The target was polyketide cyclase from Intrasporangiaceae.

Target sequence: MTPQRFVFHHEWSLPGPAEPVIDALADIEHYPRWWPQVRSVESLDVMSGRARIRSLLPVTLHLVLTREIEDREGGHLRVALDGDLSGWAQWSVATSGEMTTATFDQEVRVAARLSRAATLAPAVLRANHAWMMRQGRHGLAQEITRCR

Starting minibinder sequence: DDLDELLDEYEFMAYLHRYFMARLFEAAKRAGERYAYEGEGYGDDDLEDFRFYARMYDEMREEYEDFLERFEELEREYRERRAQ

Predicted structure:
Amino acid sequence: MTPQRFVFHHEWSLPGPAEPVIDALADIEHYPRWWPQVRSVESLDVMSGRARIRSLLPVTLHLVLTREIEDREGGHLRVALDGDLSGWAQWSVATSGEMTTATFDQEVRVAARLSRAATLAPAVLRANHAWMMRQGRHGLAQEITRCR
Amino acid sequence: DDLDELLDEYEFMAYLHRYFMARLFEAAKRAGERYAYEGEGYGDDDLEDFRFYARMYDEMREEYEDFLERFEELEREYRERRAQ
């Protein structure tokens, strides 16, 4: 049986130029500094790391992230995900006027241990994701102000 | 019993829906209160937060209503099996 697939899309509007946004989003090891639900990130090697994610539900997700794309000039960052979620996540960053938009896209399948929750209560899992995405936007906005 | 275990899982998922709905409602309420009290130029993020959490609450509520229909069907099946 094929594990359930989740597709997510979010747009974060942030004031100011794109470069600080791109730098912060590319620096995955420091996500825990500004993104409370990213509890820890531990480097495994130059291209990969281990992350612990915990949003509003009392469930900690353990993921391995592997860089696939880091195109700072084009504003495109992409990682492969494995562990409690398998798939990919990416950022596309662009300016429009005095604002920068960071677009998040993700497609993942849940691990077997989460499959029943995904079947019985998919809205709970979607809300859990959306909760951390809203908190991440606020955290990044604050982080960029500190990193002038 | 396999049916007992399934009923326990449904009860836990029902709890999770209510837990999230309560948290989303509280988040929307707090954002709306901040928006109502803030001066000009300070309320736009709070209005966006209110709309975000309210939309998520409504989506959760709709799915929870559908979930409860499935749960009631399962409970009825359980009662029928026990009556035999």
């Amino acid at each position: 049986m094929t594990p359930q697939r989740f597709v997510f899309h979010h747009e974060w509007s942030l004031p100011g130029p794109a470069e600080p946004v791109i730098d912060a989003l590319a620096d995955i090891e420091h996500y825990p500094r500004w993104w409370p639900q990213v509890r820890s990130v531990e480097s495994l090697d130059v291209m990969s790391g281990r992350a612990r994610i915990r949003s509003l539900l009392p469930v900690t997700l353990h993921l391995v992230l592997t860089r696939e794309i880091e195109d700072r000039e084009g504003g495109h960052l992409r990682v492969a995900l494995d562990g409690d979620l398998s798939g990919w996540a990416q950022w596309s960053v662009a300016t429009s006027g005095e604002m920068t938009t960071a677009t998040f896209d993700q497609e993942v399948r849940v691990a077997a241990r989460l499959s029943r929750a995904a079947t019985l209560a998919p809205a709970v899992l979607r809300a859990n994701h959306a909760w951390m995405m809203r908190q991440g936007r606020h955290g990044l906005a604050q982080e960029i102000t500190r990193c002038r | 019993d396999d049916l007992d275990e399934l009923l326990d899982e449904y009860e836990f998922m029902a709890y999770l829906h209510r837990y999230f709905m309560a948290r989303l409602f509280e988040a929307a309420k707090r954002a709306g209160e901040r928006y109502a009290y803030e001066g000009e130029g300070y309320g736009d993020d709070d209005l966006e937060d209110f709309r975000f959490y309210a939309r998520m609450y409504d989506e959760m509520r709709e799915e929870y209503e559908d979930f409860l229909e499935r749960f009631e069907e399962l409970e009825r099946e359980y009662r029928e099996r026990r009556a035999q």

All structures and binding effects described here were predicted by computation, and none was measured.

## Variant 1: R23K

What R23K did to predicted binding was leave it about as it was. In the binder's first helix, lysine lay against target L56 just as arginine had, keeping a long, positively charged side chain there. A salt bridge from binder E63 to target R126 disappeared at no evident cost. The starting design remained the running best.

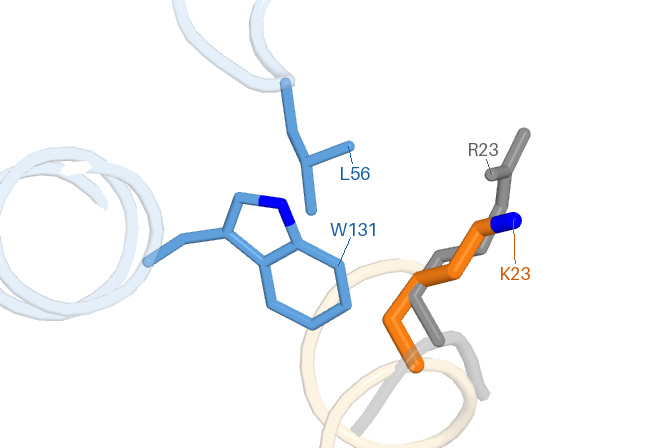
R23K beside target L56 and W131, with the old side chain in gray, the new one in orange and target residues in blue. Only one of the repeated predictions is pictured each time, with dashes for its possible hydrogen bonds; the text counts only contacts that most of the models share.

## Variant 2: F52H, M56T, E63A

Computed binding strength for the F52H, M56T, E63A variant was far lower than for the running best. In the second helix, F52 had covered target A130 and R134, M56 had met target A127 and A130, and E63 had engaged target A123 and R126. The variant could not be placed reliably, so its contacts were unknown. Making two hydrophobic side chains more polar may have cost packing over the alanines, but no single swap could be blamed. All three were dropped.

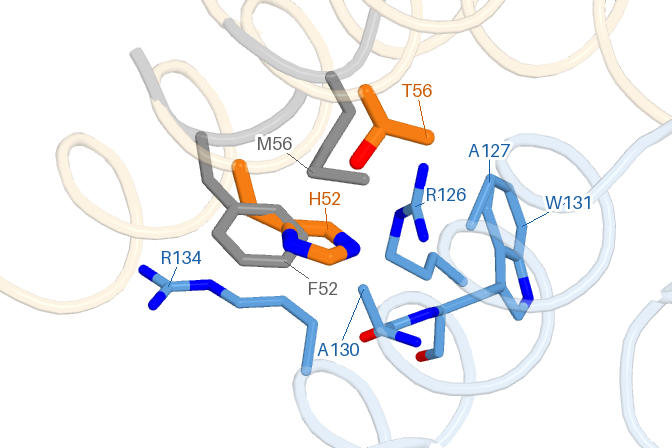
F52H and M56T overlaid on the earlier design's pose, with target R126, A127, A130, W131 and R134.

## Variant 3: A27P

Our model suggested that A27P severely hindered recognition of the target. Proline still touched target W131, as alanine had, while contacts shifted elsewhere, including the loss of one between binder M13 and target A121. Proline lacks the backbone NH needed for helical hydrogen bonding, so strain in the first helix was a likely cause. A27 stayed.

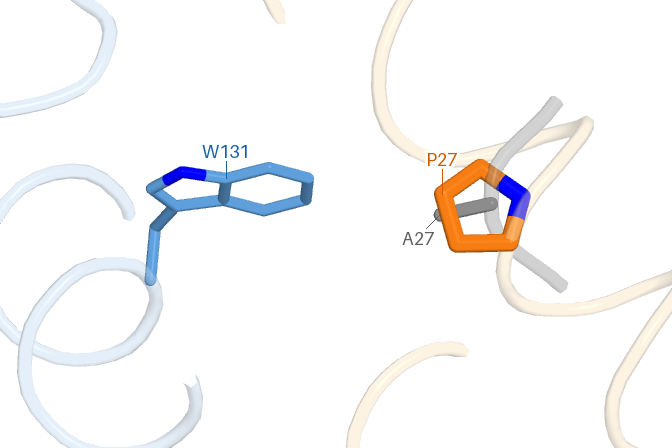
A27P next to target W131.

## Variant 4: E63D

Against the target, E63D made for an essentially unchanged binder in the prediction. The shorter aspartate still rested on target A123 but lost the hydrogen bond to its backbone and the salt bridge to target R126. Either those links mattered little, or a new hydrogen bond from binder Y19 to the backbone of target L56 compensated. The swap was not kept.

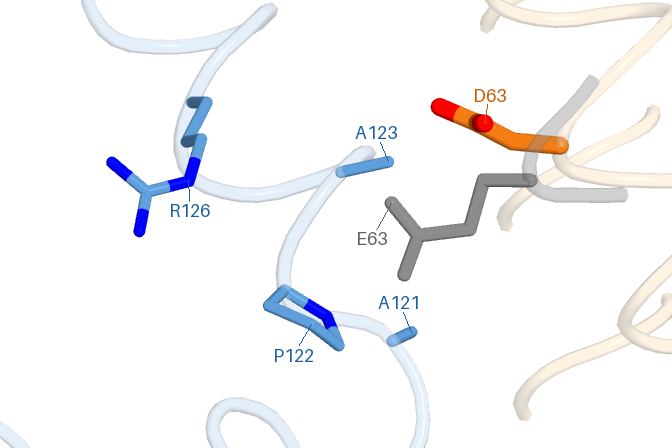
E63D with target A121, P122, A123 and R126.

## Variant 5: F20L

What F20L did to modelled binding was strengthen it. From the first helix, phenylalanine had reached target L56, L57, V124, A127 and N128, whereas leucine touched only L56, L57 and V124. Among other shifts, binder L6 met target L120. The smaller, branched side chain may have fitted this aliphatic patch more comfortably than a rigid ring. This variant became the running best.

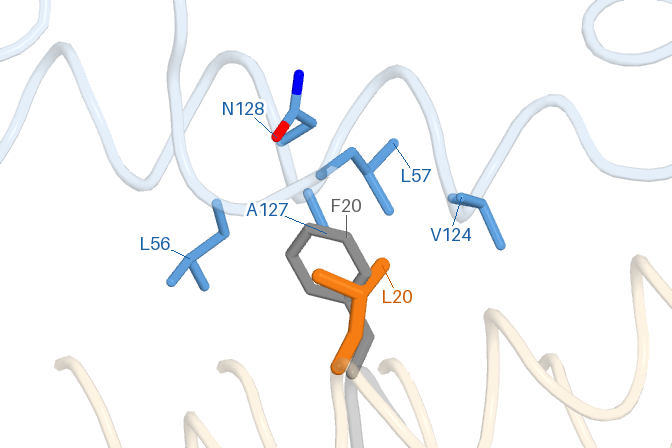
F20L among target L56, L57, V124, A127 and N128.

## Variant 6: Y53P

Predicted binding strength for the Y53P variant was lower than for the running best. Proline stayed against target W131 but could not make tyrosine's hydrogen bond to target Q135, and binder L24 lost touch with that tryptophan. Disruption of the second helix may have mattered more than the missing bond. Y53 was retained.

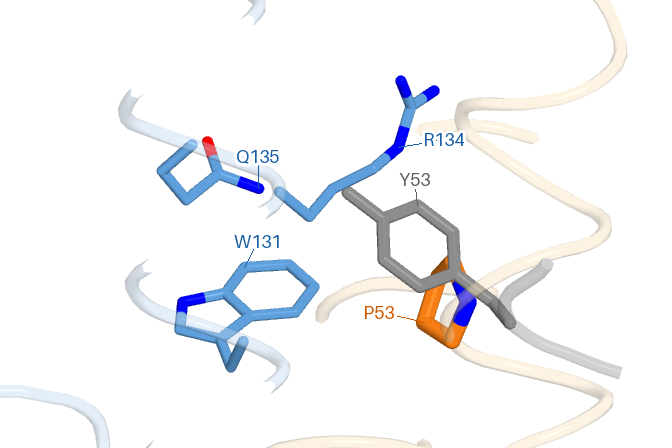
Y53P with target W131, R134 and Q135.

## Variant 7: F52M

Our model suggested that F52M had little effect on recognition of the target. Methionine replaced the ring against target R134, and a few contacts were traded elsewhere. A sizeable nonpolar side chain apparently sufficed beside this arginine, aromatic or not. The running best stood.

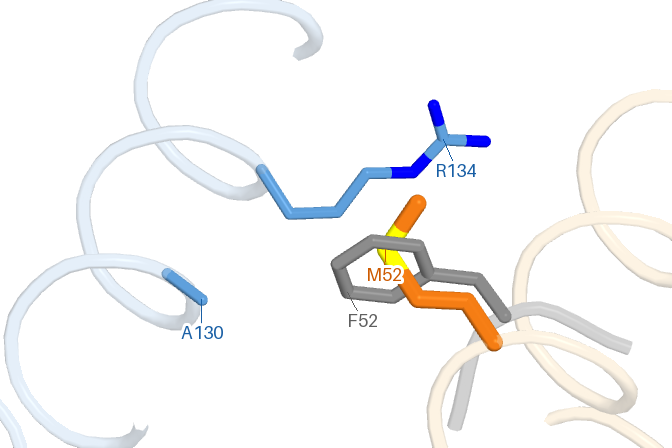
F52M near target A130 and R134.

## Variant 8: E48Q

E48Q made for a binder with much the same expected affinity. This second-helix glutamate had only grazed target R134 and R137, and glutamine just brushed R134. Such marginal contact probably explained why the charge was dispensable. The swap was set aside.

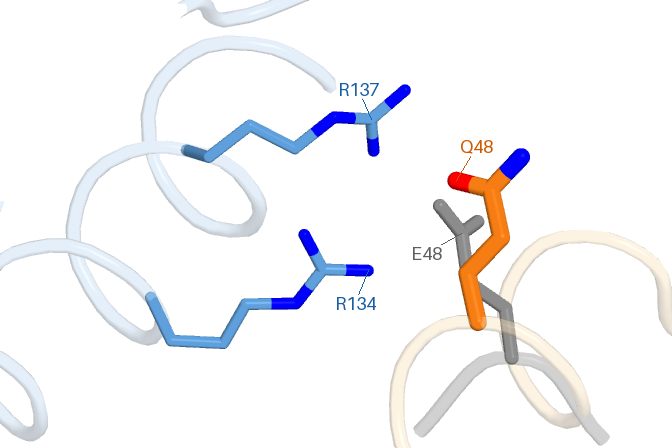
E48Q near target R134 and R137.

## Variant 9: L24F

The predicted effect of L24F was to strengthen binding. Leucine in the first helix had touched only target W131, while phenylalanine also reached target A127. The larger ring plausibly suited the flat tryptophan and covered surface that F20L had vacated. L24F joined F20L in the running best.

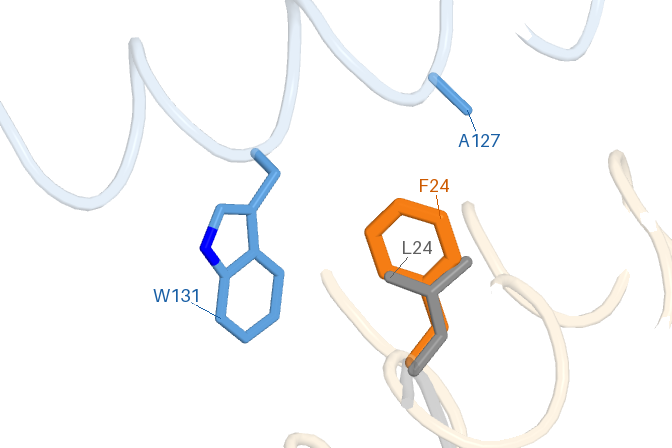
L24F with target A127 and W131.

## Variant 10: R23Y, D45R, Y53E

Modelled binding strength for the R23Y, D45R, Y53E variant seemed level with the running best. Binder Y23 kept the contact with target L56 and added W131, while position 45 had no lasting partner before or after. Binder E53 still touched target W131 but gave up R134 and Q135. Gains and losses might have cancelled, or each swap might have mattered little. None was carried forward.

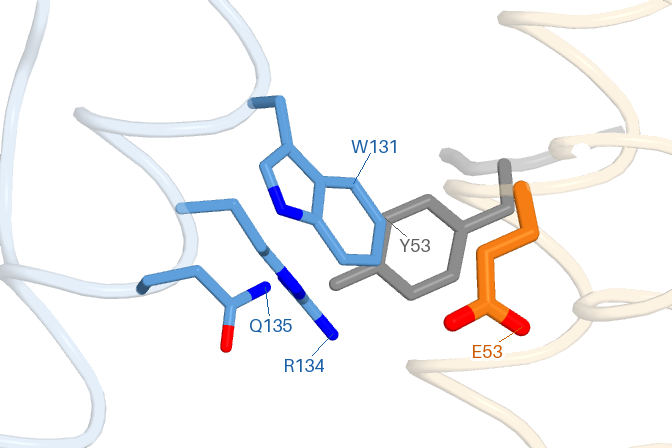
Y53E with target W131, R134 and Q135.

## Variant 11: E9D

Our model suggested that E9D left recognition of the target about the same. Early in the first helix, aspartate preserved both the packing and the salt bridge with target R116, whose flexible side chain could presumably accommodate either acid. E9 stayed.

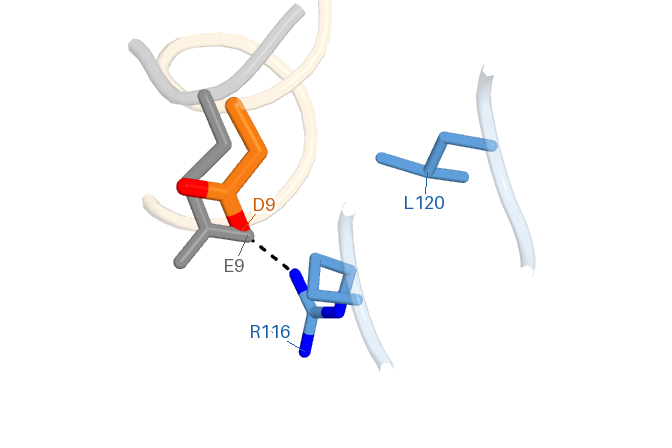
E9D beside target R116 and L120.

## Variant 12: Q84L

Against the target, Q84L made for a binder computed to be about as strong. Neither side chain made a stable target contact from the binder's C-terminal loop, so the added hydrophobicity seemingly had nothing to act on. The swap was not adopted.

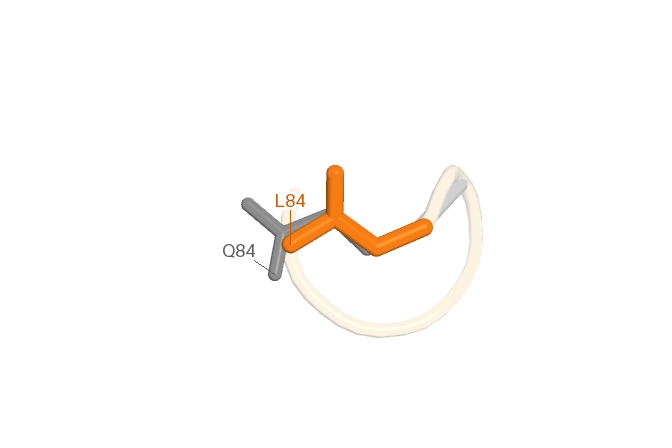
Q84L, with no target residue near enough to be drawn.

## Variant 13: M56L

What M56L did to predicted binding was leave it roughly as it was. Methionine had spanned target A127 and A130, and the shorter leucine reached only A130. Partial nonpolar cover of these alanines appeared to be enough. The running best kept M56.

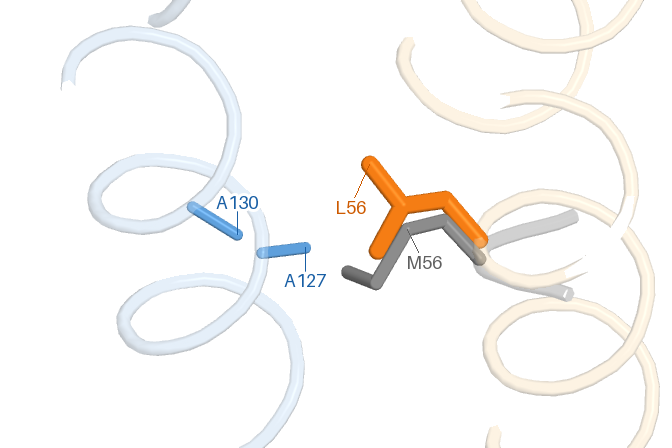
M56L with target A127 and A130.

## Variant 14: A27M

Expected binding strength for the A27M variant was on a par with the running best. Methionine kept alanine's contact with target W131 and extended to target L56, without evident benefit. That a larger side chain fitted supported the idea that proline's trouble here had come from the backbone. A27M was left out.

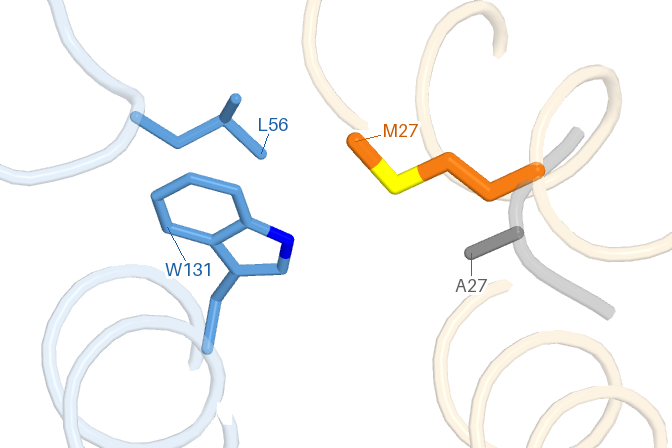
A27M with target L56 and W131.

## Variant 15: D49E

In our model, D49E did not appreciably affect recognition of the target. From the second helix, glutamate reproduced aspartate's salt bridge to target R134 and its hydrogen bond and packing with target H138. The shared carboxylate probably mattered more than side-chain length. D49 remained.

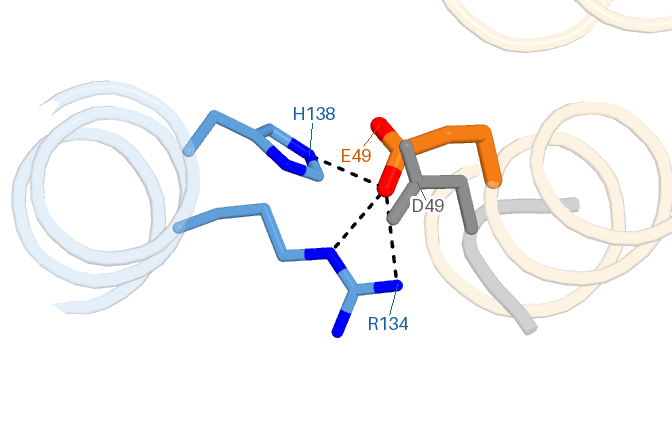
D49E beside target R134 and H138.

## Variant 16: M13Q, L16M, Y53F

Together, M13Q, L16M and Y53F made for a far worse predicted binder. Binder M13 had nestled against target A117, L120 and A121, whereas glutamine kept only L120 and hydrogen-bonded to the backbone of target T119. Binder position 16 moved from target L57 and V124 to P58 and L120. Binder F53 held on to target W131 and R134 but lacked the hydroxyl that had bonded to Q135.

Variant 10 had lost that bond without a net penalty, so disturbed hydrophobic packing along the first helix seemed the likelier cause, though no swap was tested alone. All were discarded.

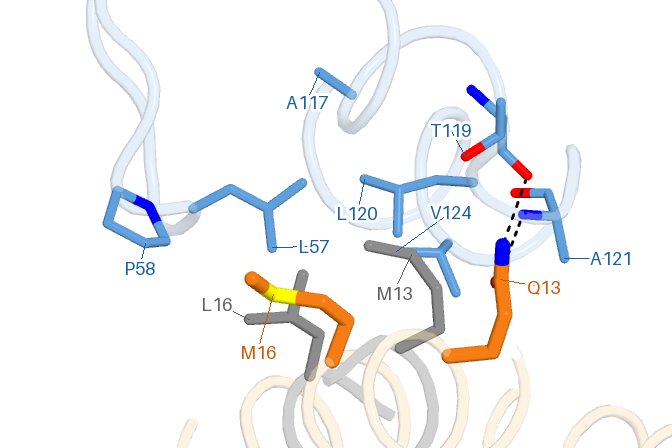
M13Q and L16M with target L57, P58, A117, T119, L120, A121 and V124.

## Variant 17: M13L, D45E, M60L

What M13L, D45E and M60L did to computed binding was strengthen it. Binder L13 kept methionine's contacts with target A117, L120 and A121. Where binder D45 had lacked a steady partner, the longer glutamate formed a salt bridge with target R137 and both touched and hydrogen-bonded to target H138. In the second helix, L60 extended methionine's contact with target A123 to V124 and A127.

Better nonpolar fit and the new polar links could each have contributed, and this variant did not separate them. All three swaps entered the running best.

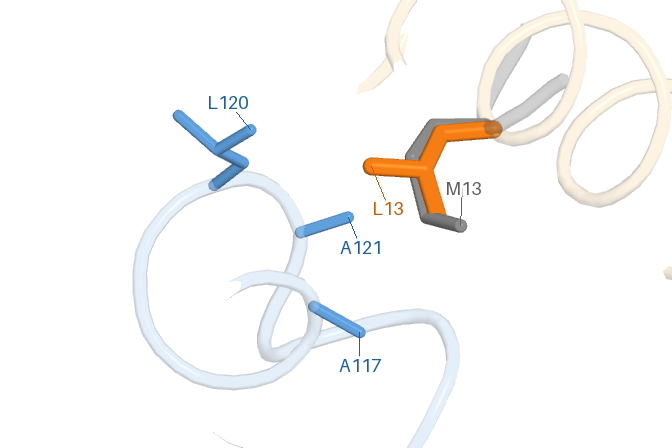
M13L with target A117, L120 and A121.

## Variant 18: L6T

Predicted binding strength for the L6T variant seemed level with the running best. Leucine had leaned on target R116, which the smaller threonine scarcely reached. This contact near the start of the first helix appeared to be peripheral. L6 was kept.

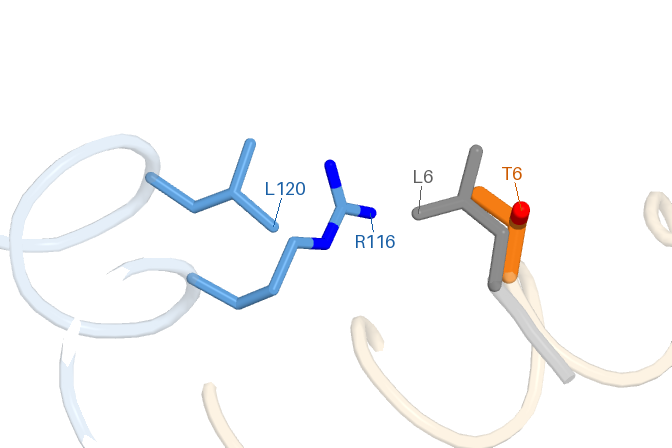
L6T near target R116 and L120.

## Variant 19: E45A

Our model suggested that E45A made little difference to recognition of the target. Alanine lost all of glutamate's interactions with target R137 and H138. Such polar links may yield little net gain, because their partners must give up contact with water. The result pointed to M13L, M60L or both as the likelier source of the gain in variant 17. The running best kept E45.

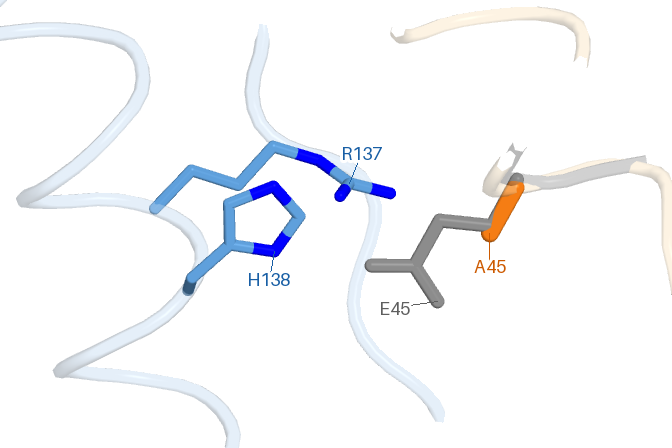
E45A with target R137 and H138.

## The overall best

The best design was variant 17, which carried M13L, F20L, L24F, D45E and M60L. It was predicted to bind far better than the starting design, and its interface was modelled with confidence.

Final sequence: DDLDELLDEYEFLAYLHRYLMARFFEAAKRAGERYAYEGEGYGDEDLEDFRFYARMYDELREEYEDFLERFEELEREYRERRAQ

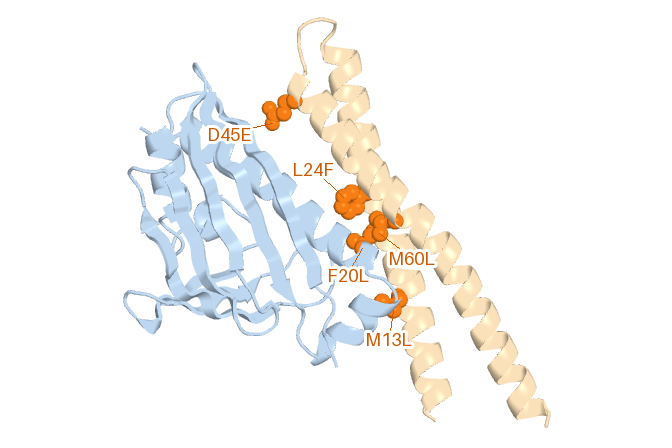
The whole final complex, with the target in pale blue, the binder in pale orange and side chains that differ from the start as orange spheres.

## What the predictions favored

The predictions favored two helices presenting a well-fitted hydrophobic face. Binder L13, L16 and L20 covered the patch formed by target L56, L57, A117, L120, A121 and V124, while binder F24 met target A127 and W131. Size had to match the site: leucine beat phenylalanine at position 20, and the reverse held at 24. On the second helix, F52, M56 and L60 covered target A123, V124, A127, A130 and R134, with methionine acceptable at binder position 52 and leucine at 56. Leucines at 13 and 60 were favored only as part of a combined change.

Around this core, acidic side chains faced the target's arginines, and either acid served at binder positions 9 and 49. The charges at binder 45 and 48 and the polar bonds of binder E63 were individually dispensable. Binder Y53 lay against target W131 and R134, though glutamate was tolerated there alongside other swaps.

The predictions argued against proline within either helix, as at 27 and 53. They also disfavored the combined changes that put more polar side chains into the hydrophobic face at 13, or at 52 and 56.